# Substitutions in a Minibinder Against a Xanthomonas XVIPCD Protein

The target was the X-Tfes XVIPCD domain-containing protein of Xanthomonas.

Target sequence: MPPRQGAVSPLQDPLHRQAEDAVRRLEQGLGRDYDANSARLAASSAHLAKEHGLSRIDHVVLSEKTKSVQQGENVFVIEGALSDPAHKMAHMKTNDAIAQPVEQSLAQLQALGETQRQQQSQQQEQQEQQREQSITPQHRMV

Starting binder sequence: MTRDERRILRAFMRAGRRYRRKYPGLPTRIILITLVLGLAREFAANGISPERSAELVRFFYRALKAEQ

Predicted starting complex, target first:
Amino acid sequence: MPPRQGAVSPLQDPLHRQAEDAVRRLEQGLGRDYDANSARLAASSAHLAKEHGLSRIDHVVLSEKTKSVQQGENVFVIEGALSDPAHKMAHMKTNDAIAQPVEQSLAQLQALGETQRQQQSQQQEQQEQQREQSITPQHRMV
Amino acid sequence: MTRDERRILRAFMRAGRRYRRKYPGLPTRIILITLVLGLAREFAANGISPERSAELVRFFYRALKAEQ
Repeated sequence: MPPRQGAVSPLQDPLHRQAEDAVRRLEQGLGRDYDANSARLAASSAHLAKEHGLSRIDHVVLSEKTKSVQQGENVFVIEGALSDPAHKMAHMKTNDAIAQPVEQSLAQLQALGETQRQQQSQQQEQQEQQREQSITPQHRMV
Repeated sequence: MTRDERRILRAFMRAGRRYRRKYPGLPTRIILITLVLGLAREFAANGISPERSAELVRFFYRALKAEQ
């Protein structure tokens, strides 16, 4: 058992690990095994969460049947306690979540994370430059 | 019921309808627990005692049973 595989685990996006844990609990509650569709759902849920500005995934639940919605038609990705009025949620069609291969969802998740870090770095550089520009050039020449 | 109590309860019902529209098919238990806790926060914020809050819930429970 090489230690390097454990080292690759720290590179996993926390949202993906949290989504895997939440989907495993969902499947256990439904009496179902964690399978390929479960893995696709977890990866899609992590991307959806980051896309909608969630900072963590605490629960993944499926829709209940209504007049306009079928049982399990929608999946909800939830940050916060189920009972917390301040919880944040995003949702998508379950069929869309399981239609996309895990690798594609993880690539989208990674790309979105890199874009967000690049935007944060550019904002910090602009704020730093603005502070430096408030100092007159004559003061700096000496 | 006071005017503040009636206002709070009406807002609670409206919030429930909005929540169902925004999250199609979200399990009813999640909706109800979330809204009830939010209702309790509004009661507390408006100085409505826990005892009065329980009385209001009991009143509506009885009214709903009478409609069945």

Every structure and every effect on binding described here came from computation, not experiment.

## Design 1

Modeling suggested that, upon substitution of binder Arg29 to Tyr, Phe43 to Leu and Ile48 to Val, affinity for the target stayed about the same. None of the original residues made steady contact, and of the replacements only Tyr29, in helix 2, grazed target Leu82. The side chain of binder Thr28 gained a hydrogen bond to target Glu64, without evident benefit. The starting design remained the running best.

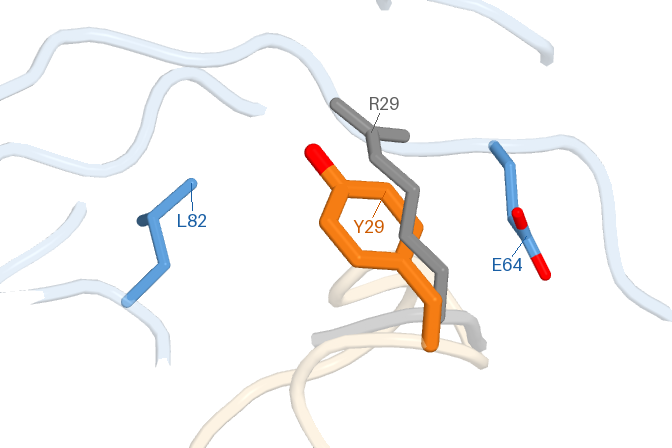
Arg29 to Tyr near target Glu64 and Leu82, with the old side chain in gray, the new one in orange and target residues in blue. These views use one predicted model apiece and draw its polar contacts as dashes; the description keeps to bonds found in a majority of the models.

## Design 2

In silico, Arg29 to Leu alone did not appreciably alter affinity. Neither side chain engaged the target steadily, which probably explains why the positive charge was dispensable. The substitution was not kept.

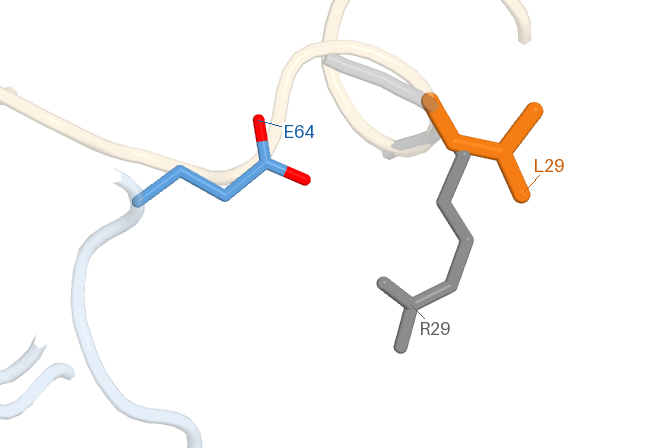
Arg29 to Leu beside target Glu64.

## Design 3

With Pro24 to Arg, Arg29 to Leu and Ile33 to Ala, the binder was expected to bind about as tightly as the running best. Position 24, in the loop between helices 1 and 2, bonded to target Asn74 through its backbone, and arginine preserved that hydrogen bond. In helix 2, Ala33 still lay against target Ser83, as isoleucine had, while position 29 stayed out of contact. Nothing was carried forward.

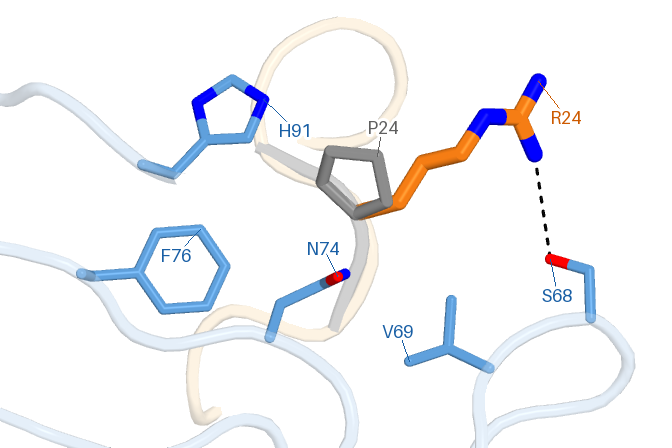
Pro24 to Arg among target Ser68, Val69, Asn74, Phe76 and His91.

## Design 4

Lys22 to His had essentially no predicted effect on the interaction. Both side chains, near the end of helix 1, only brushed target His91, so little was apparently at stake. Lysine was retained.

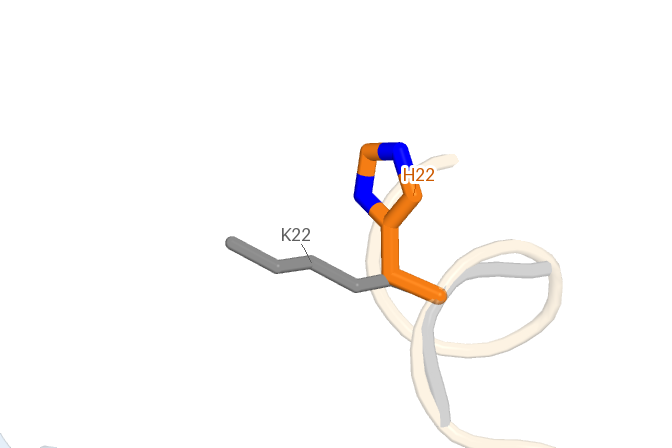
Lys22 to His, with no target residue near enough to be drawn.

## Design 5

Leu26 to Met, Pro27 to Arg and Ile33 to Met gave a worse predicted binder, which could not be placed reliably on the target. In the running best, loop residue Leu26 rested on target Phe76 and Met89, Pro27 on target Val61 and Glu64, and Ile33 on target Ser83. Longer, more flexible side chains may have fitted these surfaces poorly, although their effects could not be separated. All were discarded.

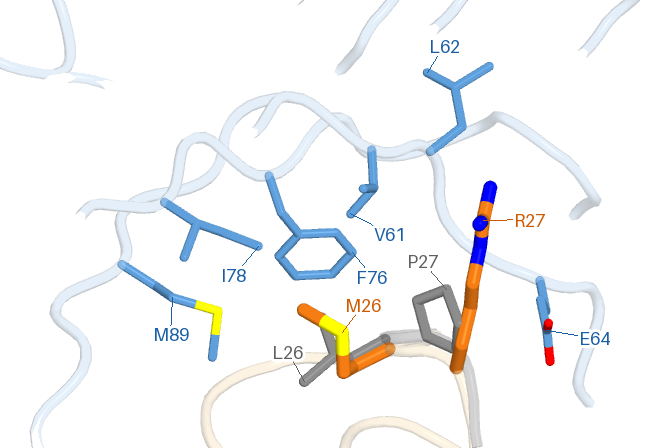
Leu26 to Met and Pro27 to Arg, with target Val61, Leu62, Glu64, Phe76, Ile78 and Met89.

## Design 6

Modeling suggested that, upon substitution of Tyr23 to Phe, Gly25 to Asn and Leu26 to Phe, the binder lost much of its affinity. No dependable binding mode emerged. Tyr23 had covered target Phe76, Met89 and His91, and Gly25 had formed a main-chain hydrogen bond with the backbone of target Glu64. Glycine permits turns that other residues adopt less easily, so asparagine may have strained the loop, or the ring at 26 may have crowded it. The running best stood.

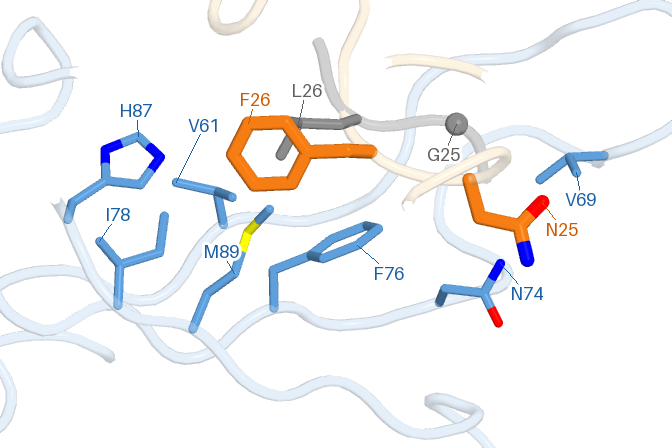
Gly25 to Asn and Leu26 to Phe, with target Val61, Val69, Asn74, Phe76, Ile78, His87 and Met89.

## Design 7

In silico, Tyr23 to Lys, Leu26 to Val and Arg41 to Trp lowered affinity sharply and left the binder's position uncertain. Arg41, in helix 2, had only skimmed target Pro85. The loop substitutions were likelier causes, since they offered target Phe76 and Met89 a charge in place of an aromatic ring and a shorter side chain in place of leucine. None was adopted.

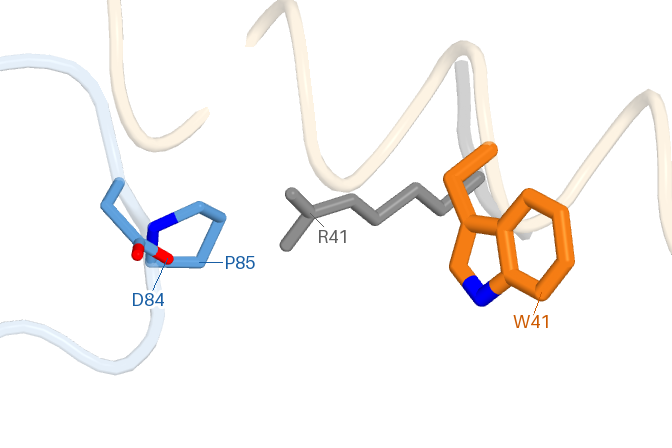
Arg41 to Trp near target Asp84 and Pro85, with the variant laid onto the earlier design's pose.

## Design 8

With Arg41 to Asn, the binder was expected to bind roughly as tightly as before. Asparagine kept the same marginal contact with target Pro85, suggesting that neither length nor charge was needed here. The running best was unchanged.

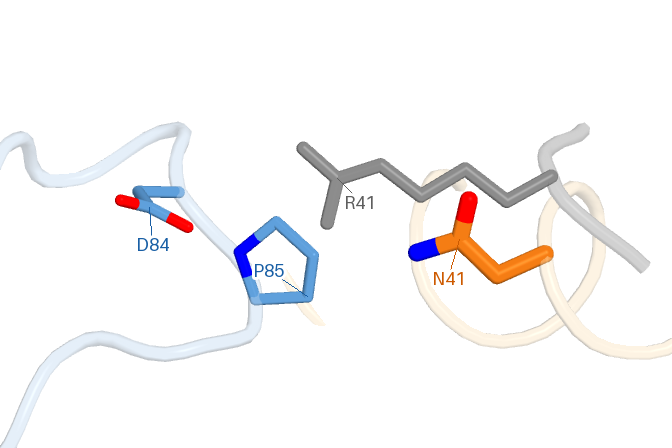
Arg41 to Asn beside target Asp84 and Pro85.

## Design 9

Tyr23 to Leu, Gly25 to Gln and Thr34 to Trp were together predicted to be highly unfavorable, and yielded no trustworthy complex. Thr34, in helix 2, had hydrogen-bonded to the backbone of target Leu82 while nestling against target Pro85 and His87. Bulky tryptophan was unlikely to reproduce that fit, but the loop had also lost its aromatic ring and its glycine, so the cause remained open. The substitutions were dropped.

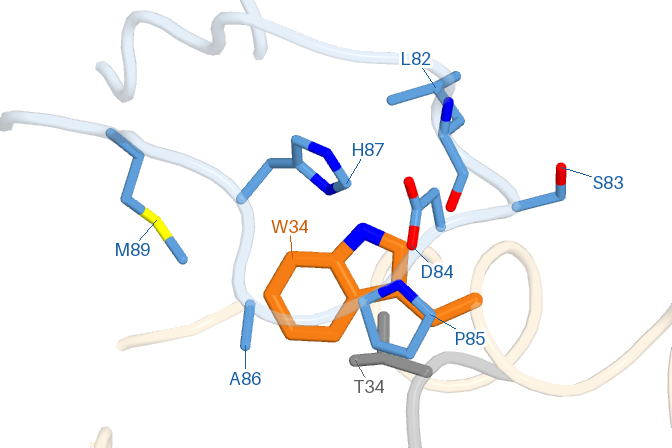
Thr34 to Trp, with target Leu82, Ser83, Asp84, Pro85, Ala86, His87 and Met89.

## Design 10

Leu26 to Arg made a far worse predicted binder, with no well-defined placement. Because this substitution stood alone, it showed directly that position 26 was sensitive. Leucine had lain on Phe76 and Met89, nonpolar residues on the target's strands, where a long, charged side chain would probably lose contact with water without finding a partner. Leucine stayed.

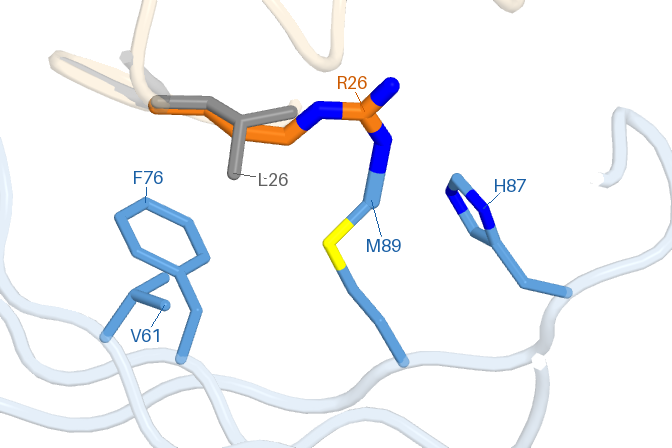
Leu26 to Arg, with target Val61, Phe76, His87 and Met89.

## Design 11

Modeling suggested that, upon substitution of Pro27 to His, Thr28 to Val and Arg29 to Thr, the binder lost affinity. Its orientation on the target became doubtful. Pro27 had met target Val61 and Glu64, and the backbone of Thr28 had bonded to that glutamate. As position 29 had tolerated other residues, the loss more plausibly arose at the start of helix 2, where proline lends rigidity and threonine supplies a hydroxyl. The design was set aside.

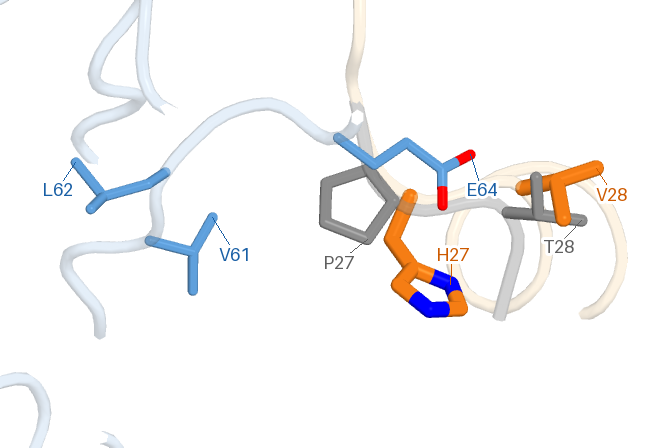
Pro27 to His and Thr28 to Val, with target Val61, Leu62 and Glu64.

## Design 12

In silico, Tyr19 to Arg, Pro24 to Lys and Gly25 to Gln greatly reduced affinity, and no convincing complex formed. Tyr19, in helix 1, had hydrogen-bonded to target His87 and leaned on target Met89. Position 24 had already accepted a long basic residue, whereas every design lacking Gly25 had fared badly. The glycine was therefore a suspect, though it was never changed alone. The starting design remained the running best.

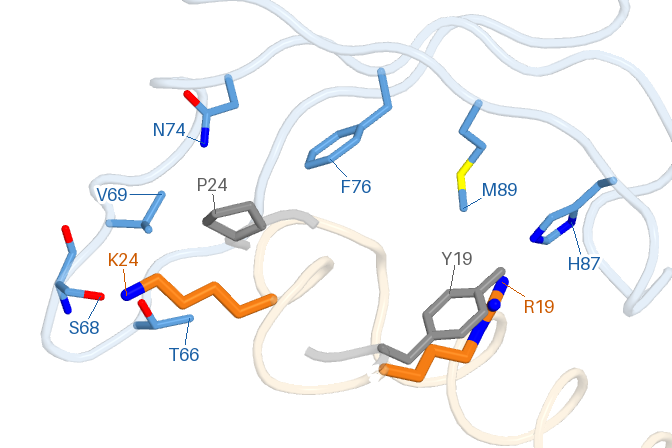
Tyr19 to Arg and Pro24 to Lys, laid onto the earlier design's pose, with target Thr66, Ser68, Val69, Asn74, Phe76, His87 and Met89.

## Design 13

With Pro24 to Ala, the binder was expected to bind less tightly. The backbone hydrogen bond to target Asn74 disappeared, leaving only faint contact with target Val69, Asn74 and Phe76, and binder Tyr19 no longer rested on target Met89. Arginine had kept the bond in Design 3, so loop positioning seemed to matter more than proline itself. The contacts did not reveal why alanine differed. Proline was retained.

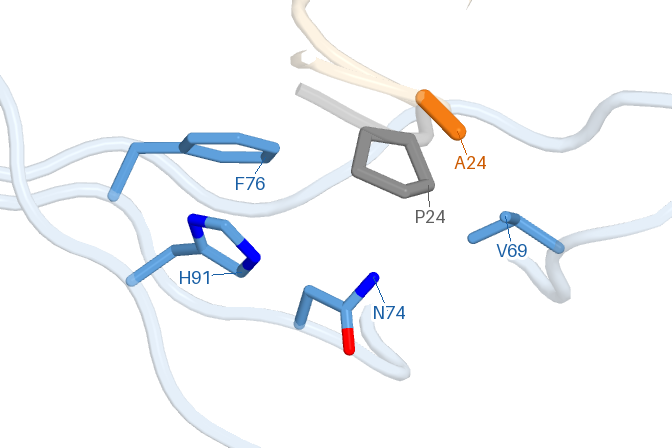
Pro24 to Ala, with target Val69, Asn74, Phe76 and His91.

## Design 14

Ala15 to Met, Tyr19 to Thr and Lys22 to Arg, all in helix 1, were together predicted to be highly favorable. Position 15 remained out of contact, Thr19 gave up the tyrosine's contacts with target His87 and Met89, and Arg22 merely brushed target His91, as lysine had.

The gains appeared at the binder's C-terminus. Binder Lys65, in helix 3, formed a salt bridge with target Glu64, while binder Gln68 hydrogen-bonded to the backbone of target Lys65 and settled against target Thr66. The substitutions may have shifted how the helices sat, but none could be credited individually. This design became the running best.

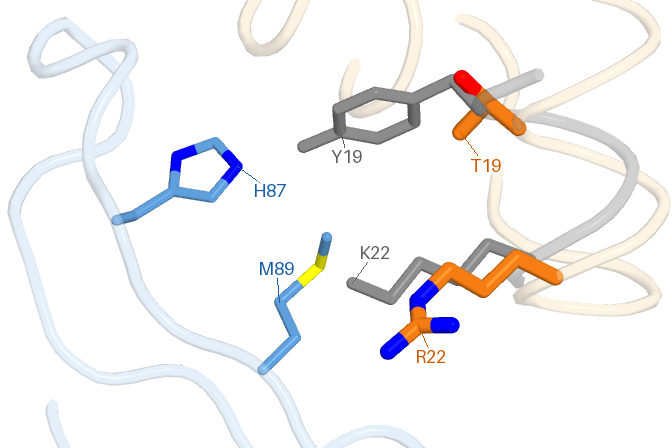
Tyr19 to Thr and Lys22 to Arg, with target His87 and Met89.

## Design 15

Gln68 to Asn, at the binder's last residue, gave a better predicted binder. The shorter amide kept glutamine's hydrogen bond to target Glu64 and its contact with target Thr66, but lost the bond to the backbone of target Lys65. Meanwhile, the side chain of binder Thr28 bonded to Glu64, and binder Pro27 ceased to pack against it. Asparagine may have allowed a better polar arrangement around the glutamate, although the Thr28 bond had brought no gain in Design 1. Asn68 joined the running best.

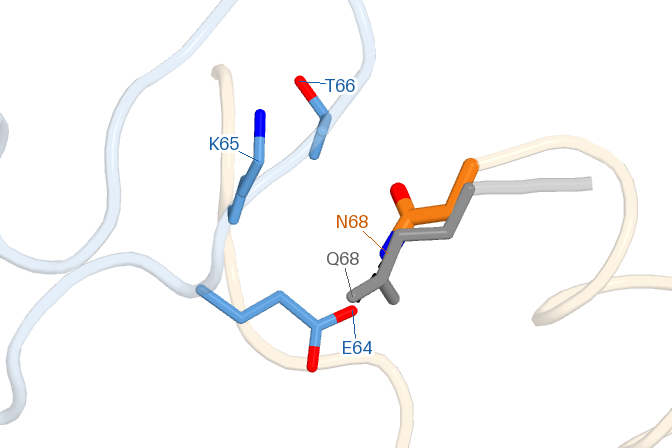
Gln68 to Asn, with target Glu64, Lys65 and Thr66.

## Design 16

Modeling suggested that, upon substitution of Leu26 to Asp, Thr34 to Asp and Leu37 to Met, the binder lost a great deal of affinity. Asp26 still lay on target Phe76 and Met89, probably at the cost of burying a carboxylate. Asp34 lost the bond to target Leu82 and barely reached target Pro85, and Met37 lost leucine's light touch on target Ser83.

Binder Thr28 also released target Glu64, and binder Ile30 left target Val61. New contacts from binder Arg22 to target His91, and from binder Pro27 to target Val61 and Phe76, evidently did not compensate. Design 15 remained the running best.

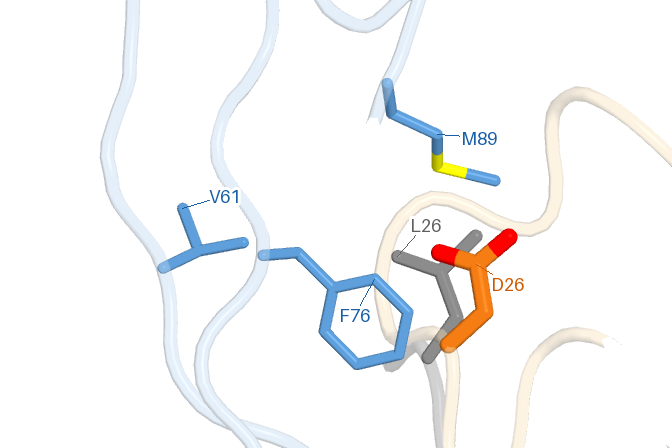
Leu26 to Asp, with target Val61, Phe76 and Met89.

## Design 17

In silico, Arg20 to Lys, Ile48 to Val and Glu51 to Ala raised affinity. These positions, in helix 1, a loop and helix 3 respectively, made no steady target contact before or after. The only difference noted was that binder Pro24 stopped packing on target His91, so the contacts did not explain the gain. All three substitutions entered the running best.

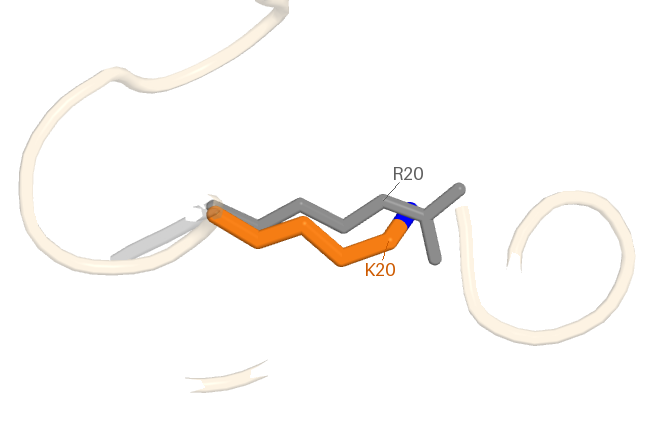
Arg20 to Lys, with no target residue near enough to be drawn.

## Design 18

With Thr28 to Ile, Thr34 to Val and Lys65 to Arg, the binder was expected to bind far less tightly. Ile28 kept the backbone bond to target Glu64 but had no hydroxyl for the side-chain bond. Val34, though shaped like threonine, lost the bond to target Leu82 and only grazed target Leu82, Pro85 and His87. Arg65 did not maintain the salt bridge, and binder Asn68 also let go of Glu64, although binder Pro27 packed on it again. The combined loss of polar contacts was the likely cause, and the substitutions were rejected.

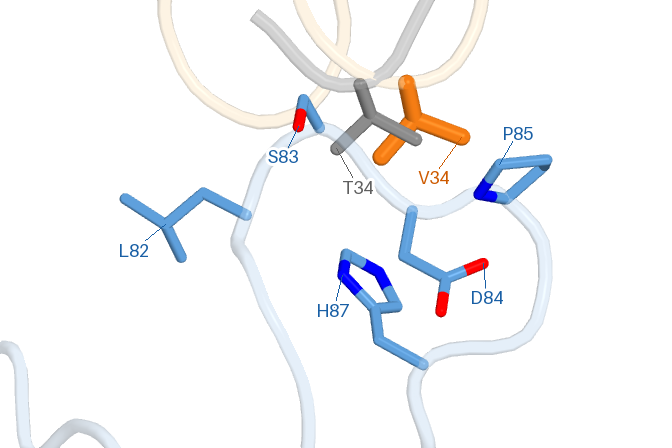
Thr34 to Val, with target Leu82, Ser83, Asp84, Pro85 and His87.

## The Final Design

Design 17 was the best overall, with a confidently modeled interface and far better predicted binding than the start. It carried Ala15 to Met, Tyr19 to Thr, Arg20 to Lys, Lys22 to Arg, Ile48 to Val, Glu51 to Ala and Gln68 to Asn.

Final binder sequence: MTRDERRILRAFMRMGRRTKRRYPGLPTRIILITLVLGLAREFAANGVSPARSAELVRFFYRALKAEN

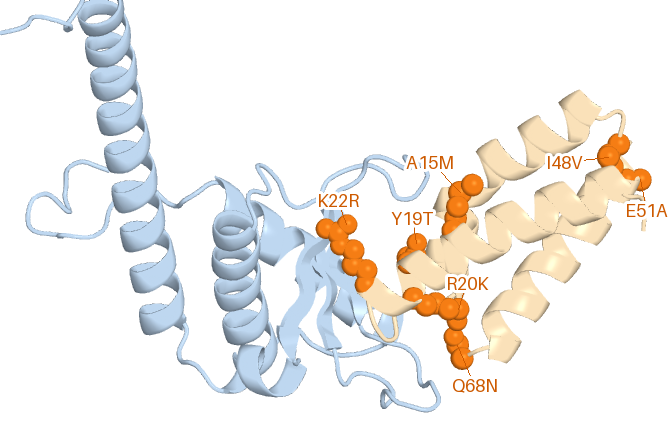
The final complex, with the target in pale blue, the binder in pale orange and the side chains that differ from the start as orange spheres.

## What the Predictions Favored

The predictions favored nonpolar cover for target Phe76 and Met89, supplied by the ring of binder Tyr23 and by Leu26. Leucine had the most direct support, and a charge at 26 was best avoided. The surrounding loop bonded to target Asn74 and Glu64 through the backbones of Pro24 and Gly25. Alanine at 24 was unfavorable, as was every combination that replaced Gly25 or Pro27.

Target Glu64 was best served by polar partners from the binder: the hydroxyl of Thr28, the amine of Lys65 and the short amide of Asn68. Along helix 2, Ile30 and Ile33 gave nonpolar contact with target Val61, Leu82 and Ser83, while the small hydroxyl side chain of Thr34 reached the backbone of Leu82. Designs replacing either threonine all fared worse, though always alongside other substitutions.

Binder positions 22, 29 and 41 tolerated change, position 33 accepted alanine, and the contacts of Tyr19 were dispensable. The models thus favored preserving the loop and both threonines while varying the periphery, where the predicted gains arose.